User: The target is an aldolase from Methylocystaceae.

Target sequence: MFETRERAEEAKYVHQRDVAFHVRALRDRMFGRWAARLMGMRNEAVEHYARYLAVSDIDGDDGQLIMVVRENLADFGVVGHRASEGRLRRKLERFHDIARTHLGATP

Starting binder sequence: SLEEIFDKAAELVKSYKSSPKADEDIQKVLLMILSKMRKIAEAKGPKSRKRLERLLEFLISVIESS

Predicted structure:
């Protein structure tokens, strides 16, 4: 009937970790779609790039994620201020906030 | 082997590029995936096999959904 206090806390911890994982995955997909469109991709290729980026972010290292996207942008001729580390980091943070709100990650 | 997984991916991308329905943007995505797979195979890390298998499955799904 009642879970023990220890089991209830374990369940809450697992749930919170799962939400954080899904927030990051959704954030990465939104960031990837934005970057793909900046690269000039259209149609289903945009979603494929976004899925690729999310699948590739295994370690959750935002610095590495930004570096990958900057390299891909450069391959498509998108360089300079349009692809600066600062701009990409601010975009990633904005998408993180949006993903958190979308998945109901409010207290 | 890691090389076998990579060679299979490279063959699939080559086959896709030869297809009359090949899309230019999809080709670029496939080439990006293949480039990542090459780096993982060359690194020969403890997780390289699982990462390559996951990326191969993803690469196949991109081709099949096209």
């Amino acid at each position: 009937m009642f879970e023990t206090r220890e089991r209830a806390e374990e369940a809450k911890y697992v749930h919170q970790r799962d939400v954080a994982f899904h927030v990051r995955a959704l954030r990465d997909r939104m960031f990837g779609r934005w970057a793909a469109r900046l690269m000039g991709m259209r149609n289903e290729a945009v979603e494929h790039y976004a899925r690729y980026l999310a699948v590739s972010d295994i370690d959750g290292d935002d610095g590495q994620l930004i570096m990958v996207v900057r390299e891909n942008l450069a391959d498509f001729g998108v360089v300079g201020h349009r692809a600066s580390e600062g701009r990409l980091r601010r975009k990633l943070e904005r998408f993180h906030d949006i993903a958190r709100t979308h998945l109901g990650a409010t207290p | 082997s890691l090389e076998e997984i990579f060679d299979k991916a490279a063959e699939l991308v080559k086959s896709y590029k030869s297809s009359p329905k090949a899309d230019e943007d999809i080709q670029k995505v496939l080439l990006m995936i293949l480039s990542k797979m090459r780096k993982i195979a060359e690194a020969k890390g403890p997780k390289s096999r699982k990462r390559l298998e996951r990326l191969l499955e993803f690469l196949i799904s991109v081709i099949e959904s096209s």

All structures and binding effects here are computed predictions, not laboratory measurements. What does Lys28Asp do to the binder?

Reply: Lys28, in helix 2, rests against target Phe76. The variant is predicted to bind much more weakly, with no reliable placement on the target. Aspartate may be too short to replace lysine's hydrocarbon stretch against the ring in this setting.

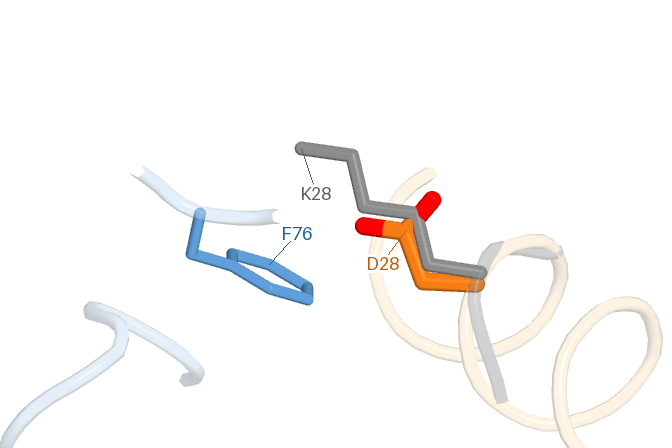
Lys28Asp on the reference pose near target Phe76, with the old side chain gray, the new one orange and target residues blue. Only one of the repeated predictions is pictured each time, with dashes for its possible hydrogen bonds; the discussion ignores those that don't recur across predictions.

User: What about Glu24Lys+Asp25Gln+Lys28Asp?

Reply: Binder Glu24 has no stable contact, Asp25 touches target Met41 and Ala45 and hydrogen-bonds to the Arg42 backbone, and Lys28 meets Phe76. Predicted affinity increases greatly, making this the reference. Gln25 keeps Met41 and bonds to the backbones of both Gly40 and Arg42, plausibly because its amide can donate as well as accept hydrogen bonds. Lys24 stays unengaged and Asp28 touches Phe76. Asp28's effect apparently depends on its neighbors, though no single mutation can take the credit.

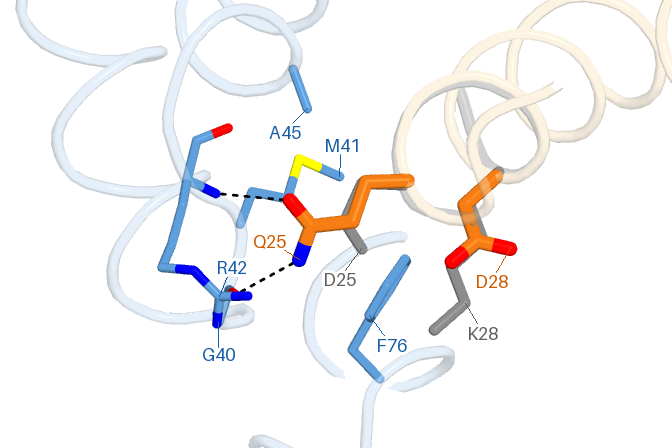
Asp25Gln and Lys28Asp with target Gly40, Met41, Arg42, Ala45 and Phe76.

User: And Val29Ala?

Reply: Val29 sits against target Met41 and His48. Alanine comes out far behind in the prediction, and no dependable pose emerges. Removing two methyl groups probably leaves a gap in the interface.

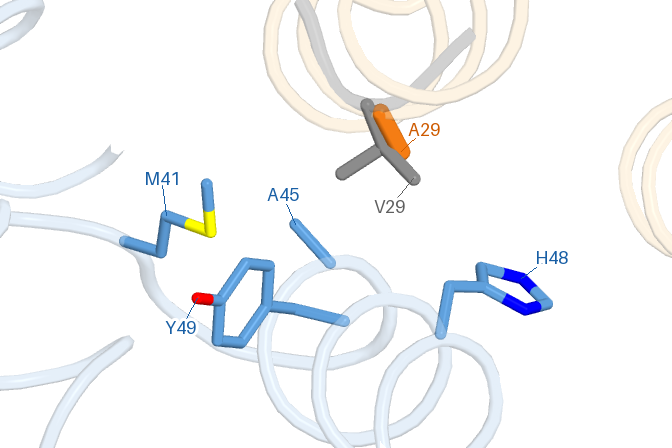
Val29Ala on the reference pose, with target Met41, Ala45, His48 and Tyr49.

User: How does Gln25Lys+Val29Ser+Arg51Gln fare?

Reply: Gln25 holds the target's Gly40–Arg42 loop, Val29 contacts Met41 and His48, and Arg51, in helix 3, leans on target Ile58. Predicted affinity drops sharply, and the pose is uncertain. Small, polar serine may fill position 29 poorly, but the three effects cannot be separated.

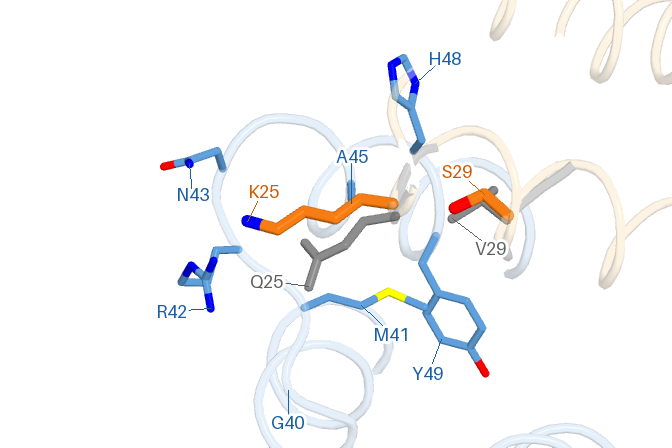
Gln25Lys and Val29Ser on the reference pose, with target residues including Met41, Arg42 and His48.

User: What happens with Lys36Met+Leu55Trp?

Reply: Lys36 grazes target Tyr52 and Val68, while Leu55 lies against Tyr52. The pair is predicted to bind far more weakly. The binder sits differently, with Met36 brushing target Asp75 and Trp55 hydrogen-bonding to it while touching Tyr49, Tyr52, Asn72 and Phe76. The large indole may not fit the original arrangement.

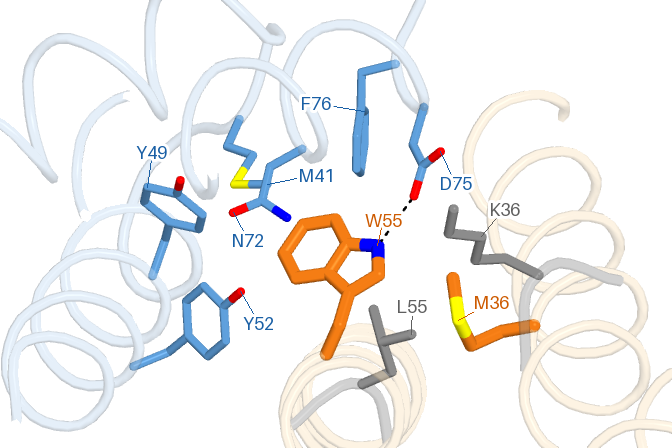
Lys36Met and Leu55Trp, with the reference laid onto the new pose, near target Tyr49, Tyr52, Asp75 and Phe76.

User: What does Ile33Leu do?

Reply: Ile33 contacts target Tyr52. In the prediction, leucine falls far behind. It still reaches Tyr52, as binder Met32 now does, but Val29 loses target His48. Different branching may shift the neighboring packing.

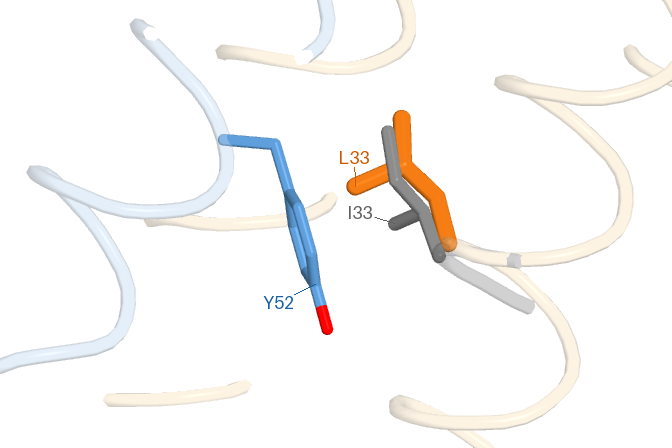
Ile33Leu beside target Tyr52.

User: And Gln25Ser?

Reply: Gln25 touches target Met41 and bonds to the Gly40 and Arg42 backbones. Predicted affinity decreases. Ser25 instead bonds to target Glu44 in an altered pose, perhaps because it is too short to bridge the loop.

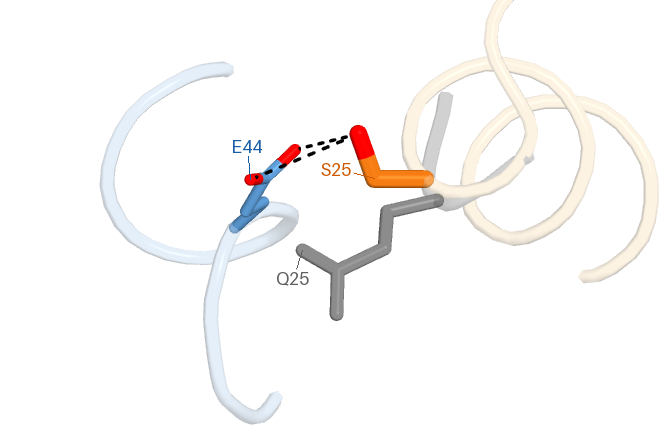
Gln25Ser near target Glu44, with the reference laid onto the new pose.

User: What about Gln25Asn+Val29Tyr+Lys36Tyr?

Reply: Gln25 grips the target loop, Val29 meets Met41 and His48, and Lys36 lightly touches Tyr52 and Val68. This variant is predicted to bind much more weakly and finds no convincing pose. Tyrosine could crowd position 29 and asparagine could fall short of the loop, though neither is isolated here.

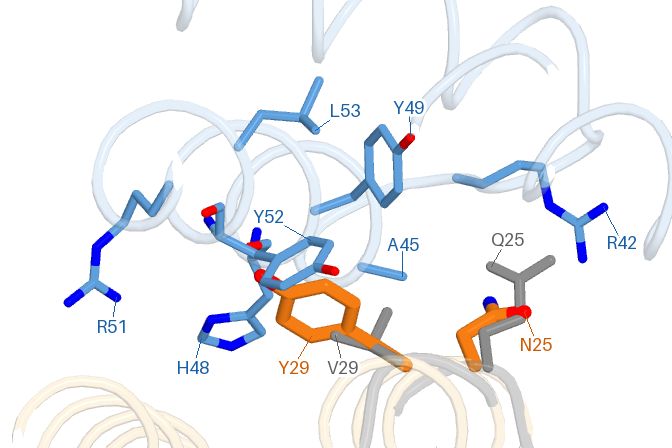
Gln25Asn and Val29Tyr on the reference pose, with target residues including Arg42, His48 and Tyr49.

User: How does Lys39Tyr compare?

Reply: Lys39 forms a salt bridge with target Glu71. Predicted affinity is essentially unchanged, and the reference stays. Tyr39 makes no lasting contact, so the bridge seems to add little, as is common for solvent-exposed charge pairs.

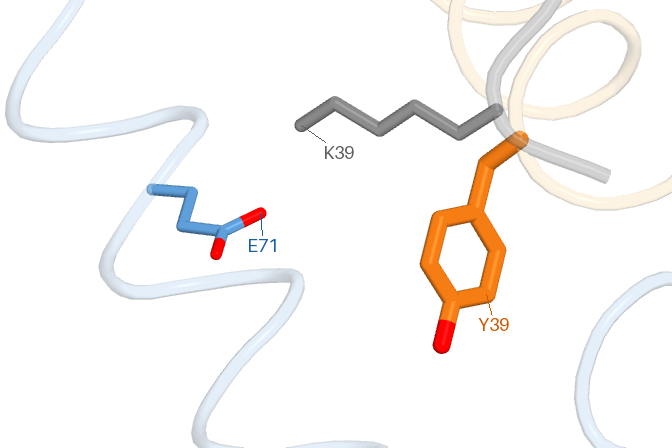
Lys39Tyr near target Glu71.

User: And Gln27Thr+Lys50Arg?

Reply: Neither Gln27 in helix 2 nor Lys50 in helix 3 consistently touches the target. The variant is predicted to bind more tightly and becomes the reference. Thr27 remains unengaged, Arg50 brushes target Ile58, and binder Val29 gains target Tyr49. A subtle repositioning may help, but which mutation matters is unclear.

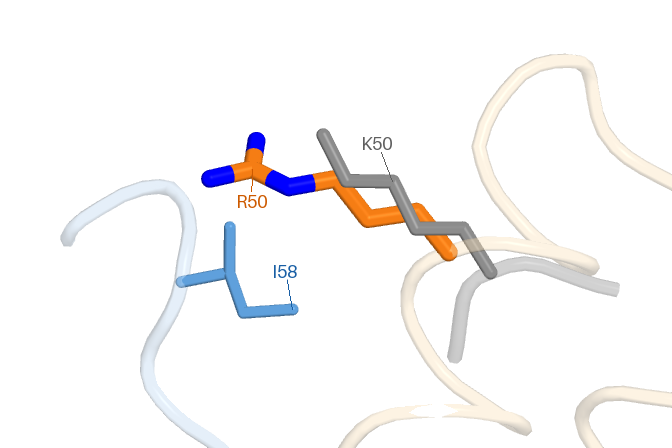
Lys50Arg near target Ile58.

User: What does Ile33Pro do?

Reply: Ile33 rests on target Tyr52. Proline comes out behind in the prediction, though it keeps that contact. Binder Met32 trades target Met41 for Tyr52, Phe58 trades Val55 for His48, Ser61 bonds to target Arg51, and Lys39 loses its bridge. As with leucine, a changed shape seems to disturb nearby packing. Proline also tends to distort helices, yet costs less than leucine did, which the contacts don't explain.

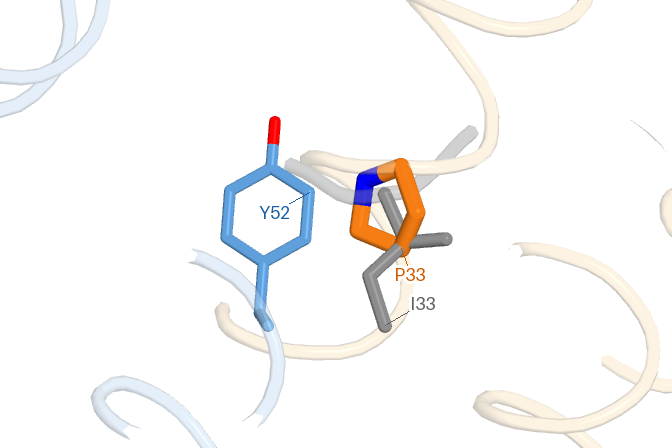
Ile33Pro beside target Tyr52.

User: What about Val62Leu?

Reply: Val62, in helix 3, lies against target His48. Predicted affinity decreases steeply, leaving no trustworthy pose. The space beside the histidine may be too tight for a longer side chain.

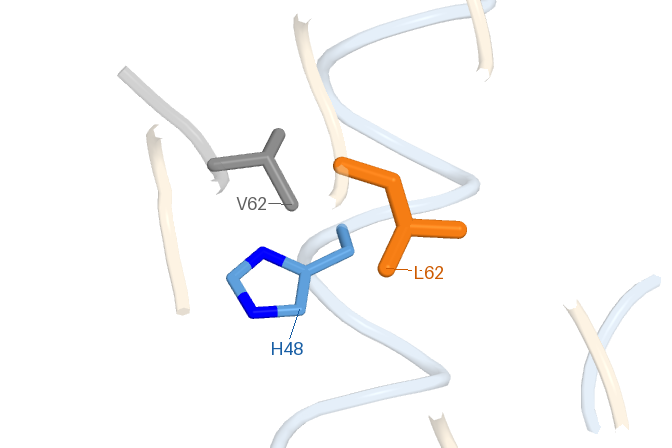
Val62Leu beside target His48.

User: How does Gln25Asp+Thr27Gln+Asp28Lys fare?

Reply: Gln25 holds the target loop, Thr27 has no steady partner, and Asp28 touches Phe76. Restoring these starting residues puts the variant far behind in the prediction. Asp25 keeps Met41 and Arg42 but lacks the Gly40 bond, Gln27 stays free, and Lys28 still meets Phe76. Binder Met32, Lys47 and Leu55 lose target Met41, Asp59 and Tyr52, respectively. Lys24 remains, so it appears insufficient to sustain the earlier gain.

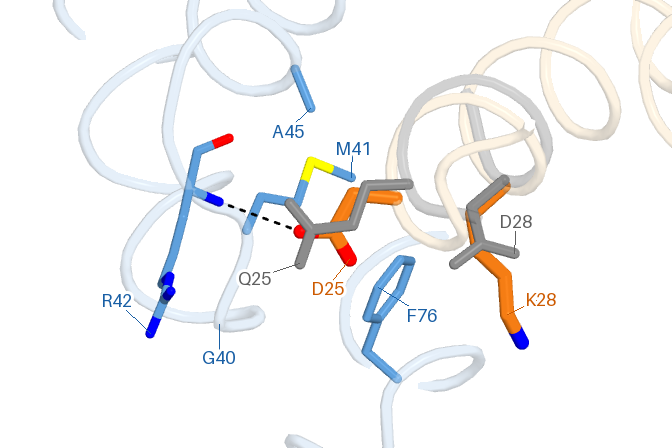
Gln25Asp and Asp28Lys with target Gly40, Met41, Arg42, Ala45 and Phe76.

User: And Met32Ile?

Reply: Met32 touches target Met41, Tyr49, Asn72 and Phe76. Isoleucine comes out ahead in the prediction and is carried into the reference. It gives up Met41 and Asn72 but nestles among Tyr49, Tyr52 and Phe76, while binder Val29 gains target Ala45. A compact, less flexible hydrophobic side chain probably suits this aromatic patch.

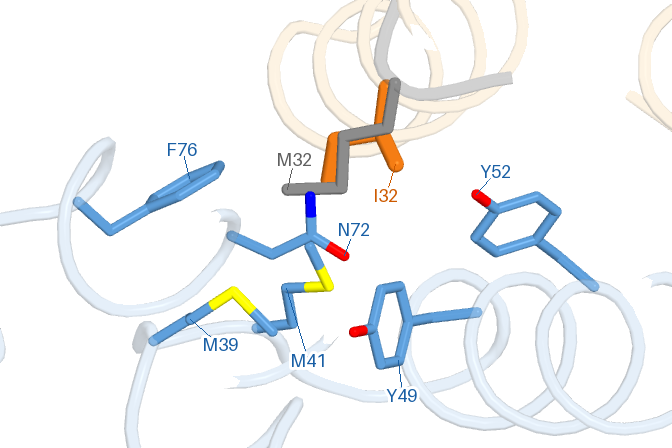
Met32Ile with target residues including Tyr49, Tyr52 and Phe76.

User: What happens with Gln25Tyr+Lys47Asn+Arg54Trp?

Reply: Gln25 bonds to the target loop, Lys47 pairs with target Asp59, and Arg54 skims Val55 and Ile58. Predicted affinity falls a long way. In a changed pose, Tyr25 touches Ala45 and Arg42, bonding to the latter's backbone, and Asn47 is unengaged. Trp54 bonds to target Ser56 and contacts Tyr49, Tyr52, Leu53, Val68 and Asn72. That broad contact apparently cannot make up for the original fit.

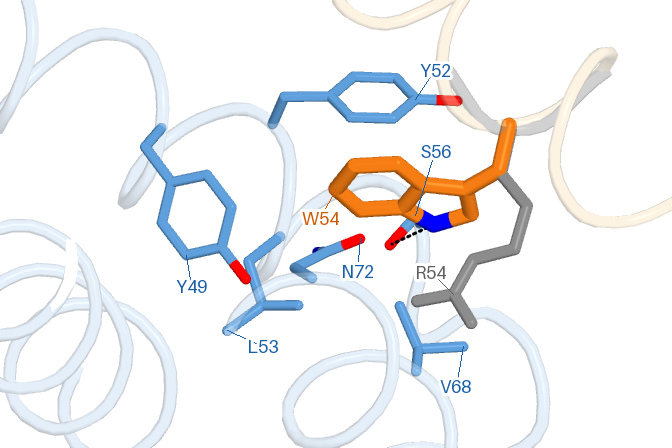
Arg54Trp, with the reference laid onto the new pose, among target residues including Tyr49, Tyr52 and Ser56.

User: What about Ile26Trp+Lys39His+Leu55Ile?

Reply: Ile26 contacts target Glu44 and Ala45, Lys39 pairs with Glu71, and Leu55 touches Tyr52. The combination is predicted to bind far more weakly. Trp26 moves onto His48, while His39 and Ile55 have no stable partners. Binder Val29 loses Ala45 and His48, and Asp28 loses Phe76, despite new contacts from Ile32, Arg54 and Ser61. Tryptophan may displace Val29, although Ile55's lost packing could also matter.

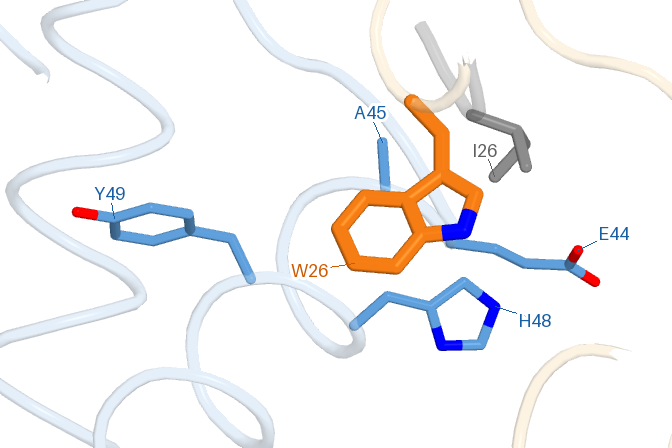
Ile26Trp with target Glu44, Ala45, His48 and Tyr49.

User: And Lys47Ala?

Reply: Lys47, in helix 3, makes a salt bridge with target Asp59. The two designs come out about level in the prediction, so the reference keeps lysine. Ala47 has no steady contact, suggesting this bridge is also dispensable.

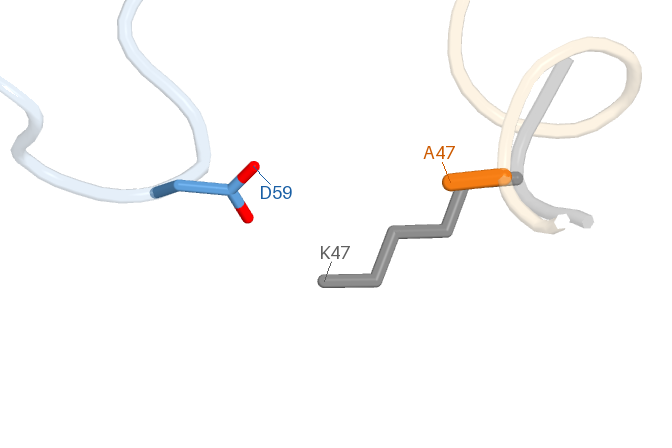
Lys47Ala near target Asp59.

User: Which design is best overall, and what does this target want?

Reply: The best carries Glu24Lys+Asp25Gln+Gln27Thr+Lys28Asp+Met32Ile+Lys50Arg. It has a confidently modelled interface and is predicted to bind much more tightly than the start.

Final binder sequence: SLEEIFDKAAELVKSYKSSPKADKQITDVLLIILSKMRKIAEAKGPKSRRRLERLLEFLISVIESS

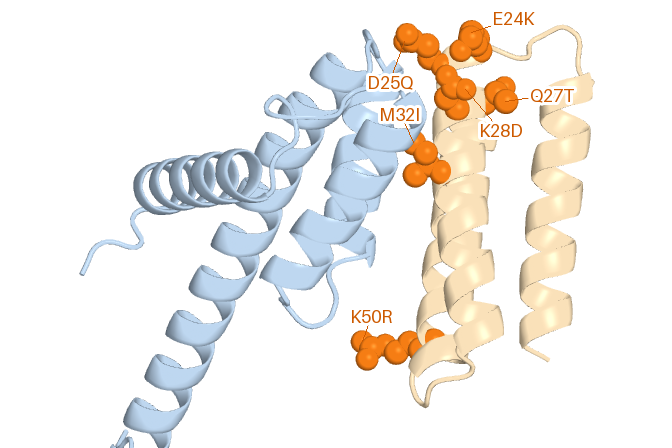
The final complex, with the target pale blue, the binder pale orange and side chains that differ from the start as orange spheres.

The predictions favor compact, branched hydrophobic side chains on the binder: Val29 against target Met41, Ala45, His48 and Tyr49, Ile32 among Tyr49, Tyr52 and Phe76, Ile33 on Tyr52, and Val62 on His48. They also favor Gln25, whose amide reaches the target's Gly40 and Arg42 backbones. Binder Ile26, Leu55, Phe58 and Ser65 extend the interface, though none is varied alone.

The salt bridges from binder Lys39 and Lys47 each appear optional. The predictions disfavor Asp28 without its accompanying mutations, shorter side chains at 25 or 29, leucine at 33 or 62, and proline at 33. Combinations placing tryptophan at 26, 54 or 55 also fall behind, suggesting that a snug fit matters more here than added bulk.